Client: The target is a DUF1450 domain-containing protein from Thermococcus: MGKNGCNVFPTAKVCKFCAGERLDDVVSILKRKGYEVSVEGCLGLCAKYDCGNINVIAGKVEISVRNMEELETAVGGGV

The starting antibody Fv is: VH: QVQLVQSGAEVKKPGASVKVSCKAFGYTITRGYIHWVRQAPGQGLEWVGWISGYNGKTNYAQKFQGRVTMTRDTSISTAYMELSRLRSDDTAVYYCARRGPGVPGFAIWGQGTMVTVSS VL: DIQMTQSPSSVSASVGDRVTIACRASESVGNRLNWYQQRPGKAPQLLIYAASKLHSGVPSRFSGSGSGTDFTLTINSLQPEDFATYYCQQIGGQTYTFGGGTKLEIK

Backbone model:
């Protein structure tokens, strides 16, 4: 199934500015949950949510959480 | 509610090491990152680095690479900063700090620990 | 590391004055710029985050502006408690850095 150059998993987009020092951990969690991760600049999410949150788009779902434990729970899995 | 309480003042000789503690009350440190910031007398703030309470990963300012070690003990919700090969210009107040909930700035600071390095 | 240049290093002003403090980053940090107030003998206190958002409990006479590399803190109608040292901080890069500080003194 997952052949090189064939994306069979949904994409998660991560705002690097919102994630801050947490960025590598956020990327690791999303990859473990089955997403292909795109690290982005501004996604416009902190206009809706707190700028200090972890703000990501997992597939088509906007997720805003305060810490990595909450992210683990909020992201059910890309597959 | 969330409070960071640091260990007491230290006097050290050049060449020694110092280890400053930062105990978190009102939450466990596994939920976030503890930053360390120092301030020499009459001088500005200087970011030293951070440690993840989540997994113990660290990131240090280039100036401190090779001399600073940050650790944590999750069972007592405490972070540590150790600075080795002390010099007189390491004399400073050392603060621990963390983000506020939903806030990308350091809303929560320890009271500071004075470290004096003198011969 | 991203360098932060803060100016002026000190300013002398009177109660009621307007003061503007500038901060410049060596490369773009987006809006990831914080401002802190520090009174003598005390830990810094967060004033502004995300360049322009006031932290809880901060009086409205404080405001921040800018994005990218150039940022300002403005204090309208100075009060006696505002005489302190002010620092900017970028958190847009891999390491965090503070500006050199601006000491605001009573004239």
């Amino acid at each position: 199934m997952g052949k090189n150059g064939c994306n069979v998993f949904p994409t998660a987009k991560v705002c690097k500015f919102c994630a801050g020092e947490r960025l590598d951990d956020v990327v690791s969690i999303l990859k473990r949950k089955g997403y292909e991760v795109s690290v982005e600049g501004c996604l416009g999410l902190c206009a809706k949510y707190d700028c200090g949150n972890i703000n990501v788009i997992a597939g088509k779902v906007e997720i805003s959480v305060r810490n990595m434990e909450e992210l683990e729970t909020a992201v059910g899995g890309g597959v | 509610q969330v409070q960071l309480v640091q260990s007491g003042a230290e006097v050290k000789k050049p060449g020694a090491s110092v280890k400053v503690s930062c105990k978190a009350f009102g939450y466990t440190i596994t939920r976030g990152y503890i930053h360390w910031v120092r301030q020499a007398p009459g001088q500005g703030l200087e970011w030293v680095g951070w440690i993840s309470g989540y997994n113990g990963k660290t990131n240090y300012a280039q100036k401190f690479q090779g001399r600073v070690t940050m650790t944590r003990d999750t069972s007592i919700s405490t972070a540590y900063m150790e600075l080795s090969r002390l010099r007189s210009d390491d004399t400073a107040v050392y603060y621990c700090a963390r983000r506020g909930p939903g806030v990308p700035g350091f809303a929560i600071w320890g009271q500071g620990t004075m470290v004096t390095v003198s011969s | 590391d991203i360098q932060m240049t803060q100016s002026p290093s000190s300013v002398s002003a009177s109660v009621g004055d307007r003061v503007t403090i500038a901060c410049r980053a060596s490369e773009s940090v987006g809006n990831r710029l914080n401002w802190y107030q520090q009174r003598p003998g005390k830990a810094p206190q967060l004033l502004i985050y995300a360049a322009s958002k006031l932290h809880s409990g901060v009086p409205s006479r404080f405001s921040g502006s800018g994005s990218g590399t150039d940022f300002t803190l403005t204090i309208n109608s100075l009060q006696p408690e505002d005489f302190a040292t002010y620092y900017c901080q970028q958190i847009g890069g891999q390491t965090y850095t503070f500006g050199g500080g601006t000491k605001l003194e009573i004239k």

Consultant: Every structure and binding verdict here comes from computation, not from experiment.

Client: Numbering each chain sequentially, with H: for heavy, L: for light and no prefix for the target, what does H:Y33E do?

Consultant: Predicted affinity falls steeply. In CDR-H1, H:Y33 lies against E21, R22 and M68 and hydrogen-bonds to D25 and the E21 backbone. The variant has no reliable pose, but glutamate probably sacrifices that packing while bringing negative charge near two acids.

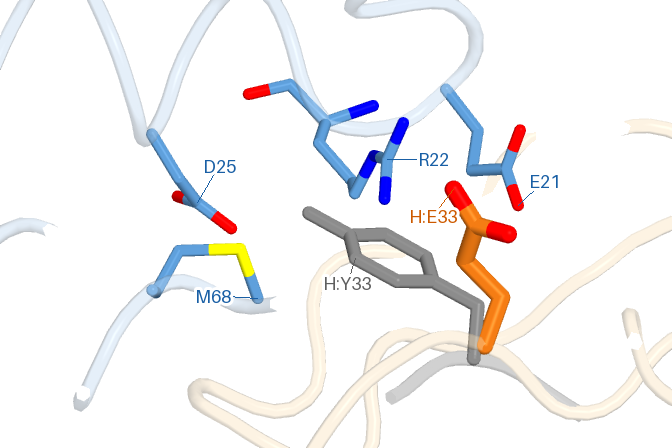
H:Y33E overlaid on the earlier pose, with the old side chain gray, the new one orange and target residues E21, R22, D25 and M68 blue. These views use one predicted model apiece and draw its polar contacts as dashes; the description keeps to bonds found in a majority of the models.

Client: What about H:K57Y+H:P104R?

Consultant: The modelled interaction gets much weaker. H:K57 in CDR-H2 forms a salt bridge with D25, and H:P104 in CDR-H3 rests on loop residues C51 and G52. Tyrosine cannot keep the bridge, and arginine may crowd the loop, but the new placement is uncertain and neither mutation is isolated.

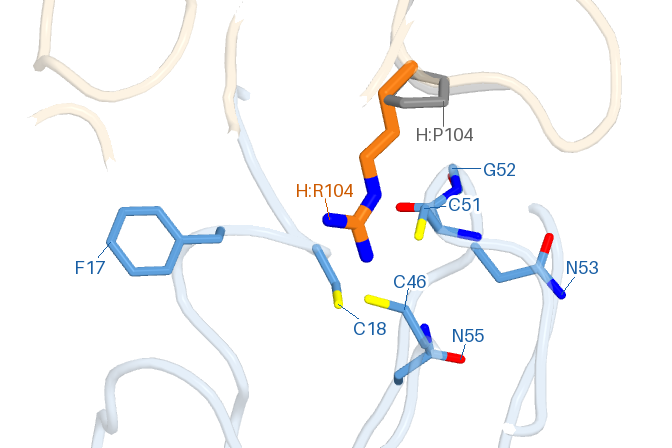
H:P104R overlaid on the earlier pose, near F17, C18, C51 and G52.

Client: And H:P104Y alone?

Consultant: Predicted affinity again drops sharply. No dependable pose emerges, so I can only infer that tyrosine is too bulky for proline's place against C51 and G52.

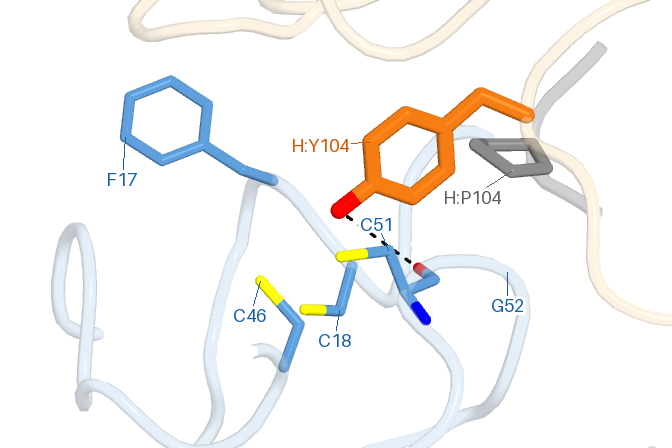
H:P104Y with F17, C18, C46, C51 and G52.

Client: How does H:P104A+L:G92F fare?

Consultant: The modelled interaction gets much stronger, and this design becomes the incumbent. In CDR-L3, phenylalanine packs against F17, which glycine hardly reaches. Alanine only grazes C51 and G52, while H:G102 switches its backbone hydrogen bond from G52 to R66. H:Y54 also gains contact with D25, and H:R99 with R22. Covering F17 and letting CDR-H3 resettle could both contribute.

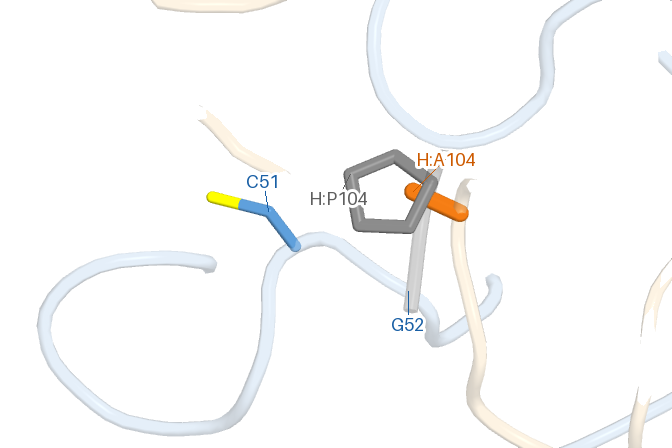
H:P104A beside C51 and G52.

Client: From there, what does H:K57R+L:R32F give?

Consultant: A large fall in predicted affinity. In the incumbent, H:K57 pairs with D24, and arginine keeps that salt bridge. In CDR-L1, L:F32 extends the old F17 contact to C18 and C51. However, H:P101 loses contact with R66, and L:Y96 loses its hydrogen bond to the E21 backbone, which may outweigh the added packing.

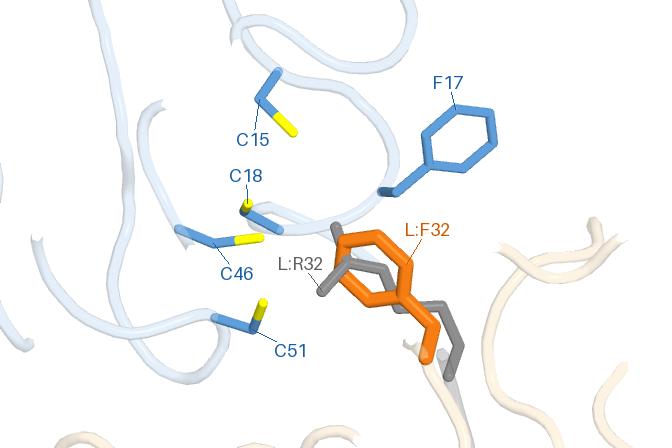
L:R32F among C15, F17, C18, C46 and C51.

Client: And H:R31Y+L:R32F?

Consultant: Predicted affinity is about level, so the incumbent stays. In CDR-H1, tyrosine trades a salt bridge with E69 for packing along M68, E69 and E72. L:F32 again reaches F17, C18 and C51, while L:A50 loses its C51 contact. The mutations may both be neutral, or they may cancel.

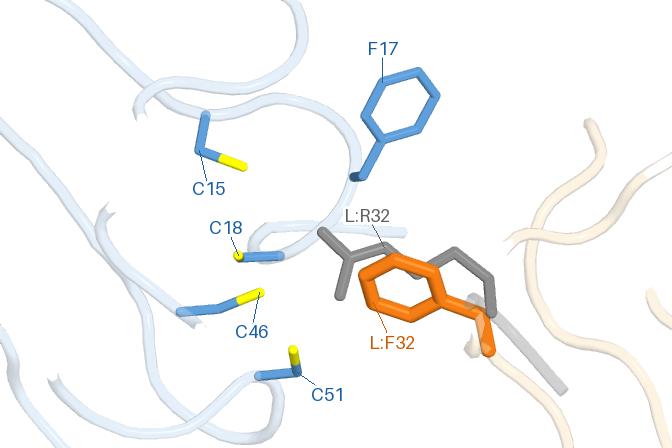
L:R32F with F17 and nearby cysteines, including C18 and C51.

Client: What happens with H:Y54D?

Consultant: The modelled interaction weakens. This CDR-H2 tyrosine lies against D25 and M68. Aspartate gives up that packing and sits close to D25, where the like charges probably repel.

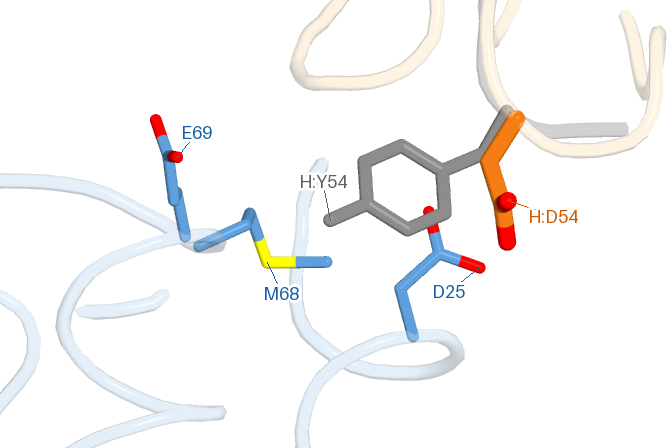
H:Y54D near D25, M68 and E69.

Client: How about H:Y33H+H:W50A?

Consultant: Predicted affinity falls a long way. Both original rings press against E21, and H:Y33 also contacts R22 and hydrogen-bonds to D25. Smaller side chains plausibly leave E21 poorly enclosed, though the variant cannot be placed with confidence.

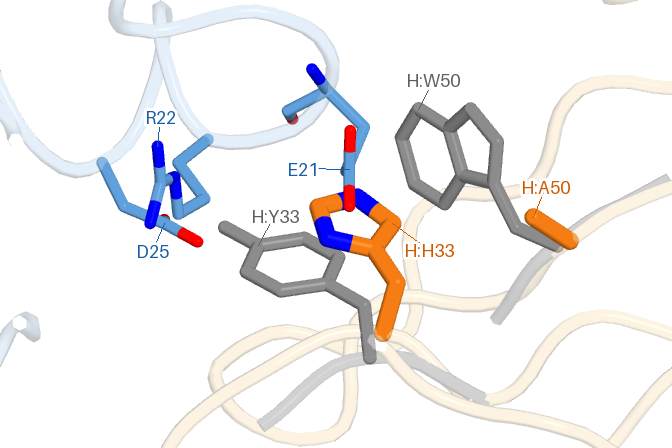
H:Y33H+H:W50A overlaid on the earlier pose, with E21, R22 and D25.

Client: What does H:G102I+L:Y96N do?

Consultant: It makes the modelled interaction far weaker, with no trustworthy pose. H:G102 bonds backbone to backbone with R66, while L:Y96 in CDR-L3 hydrogen-bonds to both the side chain and backbone of E21. Isoleucine may distort the loop and asparagine may be too short, but their effects cannot be separated.

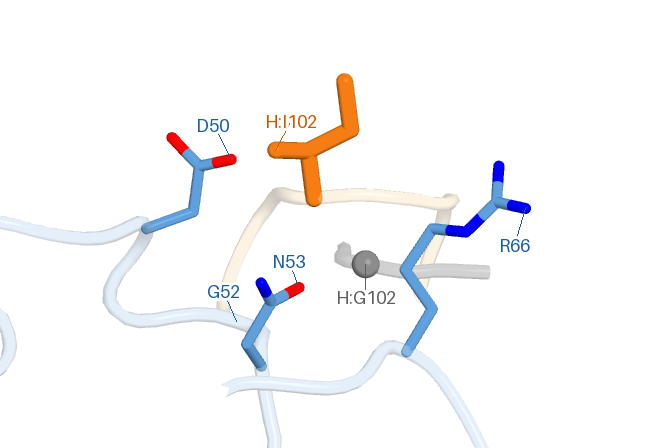
H:G102I with D50, G52, N53 and R66.

Client: And H:R31Y by itself?

Consultant: Predicted affinity rises, making this the incumbent. The ring spreads across helical residues M68, E69 and E72, which apparently outweighs arginine's salt bridge to E69. H:Y33 gains M68 packing and a hydrogen bond to the E21 backbone, and L:R32 gains one to the F17 backbone. This suggests that L:R32F cancels the benefit when the two are paired.

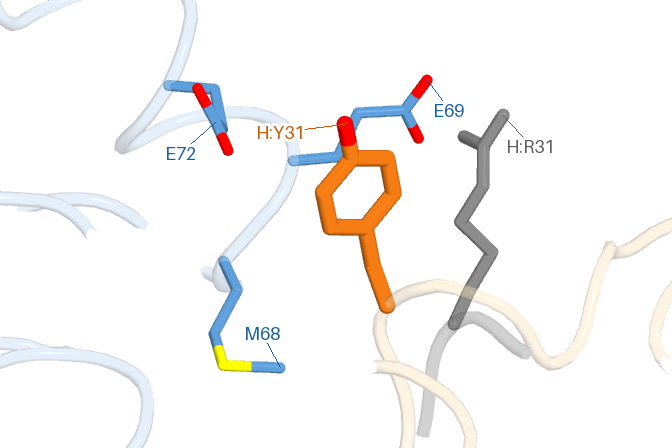
H:R31Y beside M68, E69 and E72.

Client: What comes of H:N55S+H:P101D?

Consultant: The modelled interaction gets stronger, and both mutations carry forward. Serine in CDR-H2 preserves asparagine's hydrogen bond to D25. Aspartate in CDR-H3 keeps proline's R66 contact and adds packing and a hydrogen bond with N67, although H:Y54 loses its bond to E72. The added polar contact is a plausible cause, but serine may share the credit.

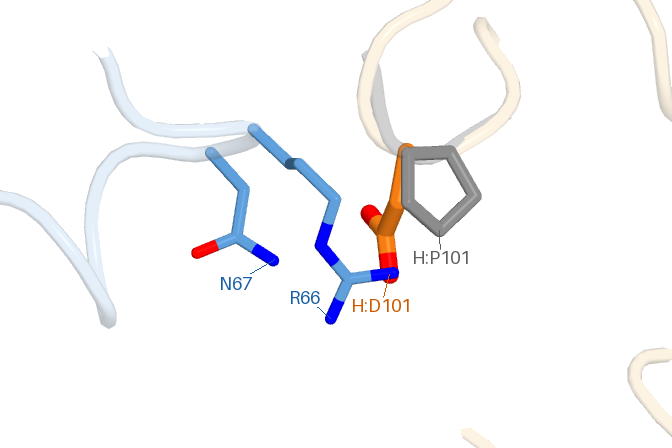
H:P101D beside R66 and N67.

Client: How does H:S52P+H:A104D compare?

Consultant: Predicted affinity falls heavily. Proline in CDR-H2 removes serine's hydrogen bond to D25. Aspartate sits more closely against G52 than alanine does, perhaps burying an unpaired charge. Nearby, L:Y49 loses packing with D50 and L:A50 with C51, though L:R32 gains a bond to the C51 backbone.

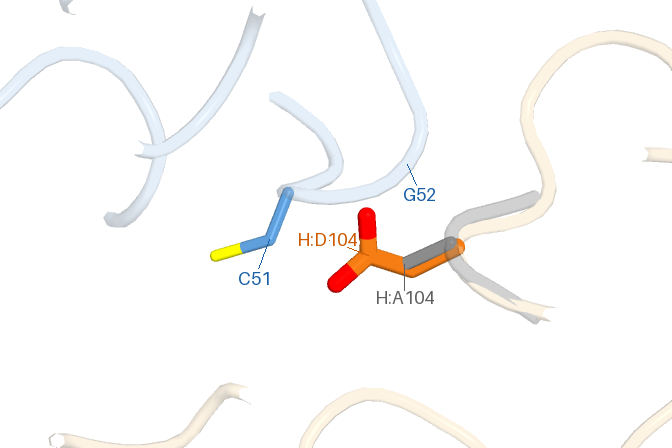
H:A104D next to C51 and G52.

Client: What about H:Y54N+L:F92V?

Consultant: That weakens the modelled interaction. Asparagine hydrogen-bonds to D25 but surrenders tyrosine's packing with D25, I29 and M68 and its bond to the target's R32. H:S55 also loses its D25 bond, and valine scarcely reaches F17. Both positions lose aromatic surface, so either could be responsible.

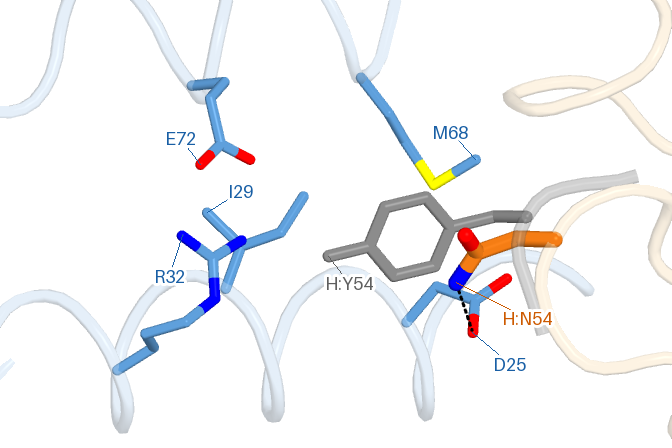
H:Y54N with target residues D25, I29, R32, M68 and E72.

Client: And H:W50K?

Consultant: The modelled interaction becomes much weaker. Despite its opposite charge, lysine only brushes E21, which tryptophan packs against. H:Y33 also loses its contacts with R22, D25 and M68, suggesting that tryptophan both covers E21 and braces the neighbouring ring.

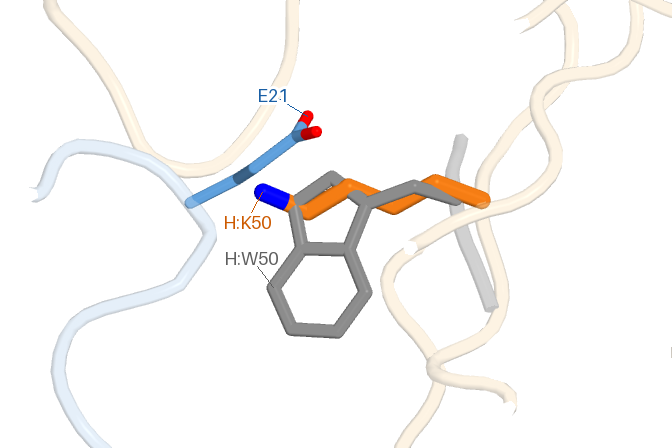
H:W50K beside E21.

Client: What is the effect of H:Y31R+L:R32I?

Consultant: Predicted affinity drops substantially. Arginine restores the E69 salt bridge but gives up packing with M68 and E72, and approaches the positively charged R66. Isoleucine still touches F17 but loses the hydrogen bond to its backbone and the C51 contact. Given the earlier designs, both mutations probably cost something.

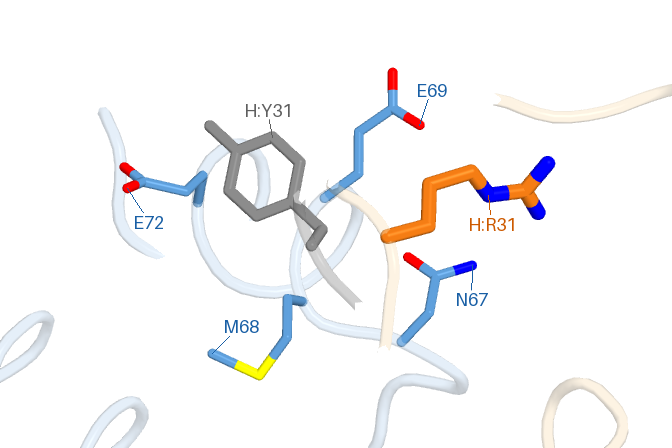
H:Y31R with N67, M68, E69 and E72.

Client: And H:G53A?

Consultant: Predicted affinity is essentially unchanged, and the incumbent stays. Neither residue makes lasting contact with the target from this CDR-H2 position, so the extra methyl group seems merely tolerated.

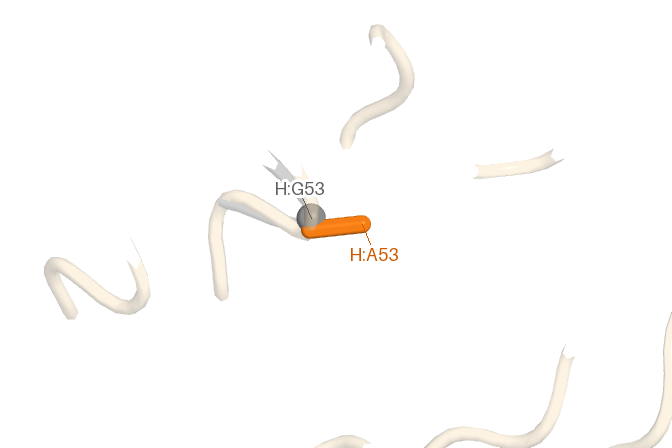
H:G53A, with no target residue close enough to draw.

Client: Which design comes out best overall?

Consultant: The one carrying H:R31Y+H:N55S+H:P101D+H:P104A+L:G92F, with a confidently modelled interface and predicted affinity far above the start: VH: QVQLVQSGAEVKKPGASVKVSCKAFGYTITYGYIHWVRQAPGQGLEWVGWISGYSGKTNYAQKFQGRVTMTRDTSISTAYMELSRLRSDDTAVYYCARRGDGVAGFAIWGQGTMVTVSS VL: DIQMTQSPSSVSASVGDRVTIACRASESVGNRLNWYQQRPGKAPQLLIYAASKLHSGVPSRFSGSGSGTDFTLTINSLQPEDFATYYCQQIFGQTYTFGGGTKLEIK

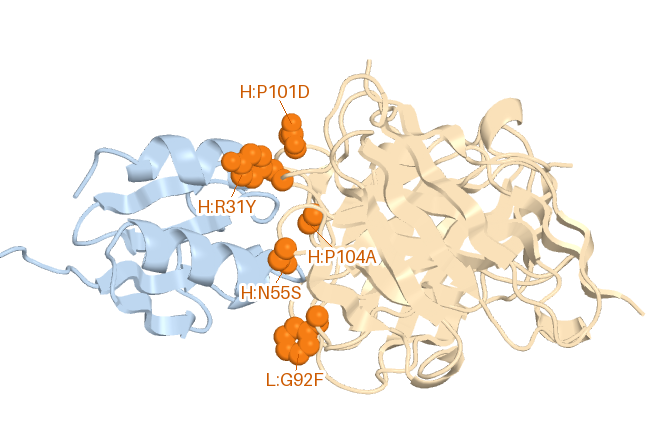
The whole final complex, with the target pale blue, the binder pale orange and side chains that differ from the start as orange spheres.

Client: So what does this target want from a binder?

Consultant: The predictions favor enclosing E21 with aromatic rings at H:Y33, H:W50 and L:Y96, supported by a hydrogen bond from H:H35 and a salt bridge from H:R99. They favor tyrosines at H:31 and H:54 over the helical surface around M68, small hydrogen-bonding side chains at H:52 and H:55 for D25, and lysine at H:57 for D24.

Around F17, they prefer phenylalanine at L:92 and arginine at L:32, which can both pack and bond to the backbone. In CDR-H3, the favored combination is aspartate at H:101 facing R66 and N67, glycine at H:102 and a small, neutral residue at H:104, though several of these preferences rest on paired mutations.

They argue against acids at H:33 or H:54, bulk at H:104, and trading broad aromatic packing for a side chain chosen only for its complementary charge.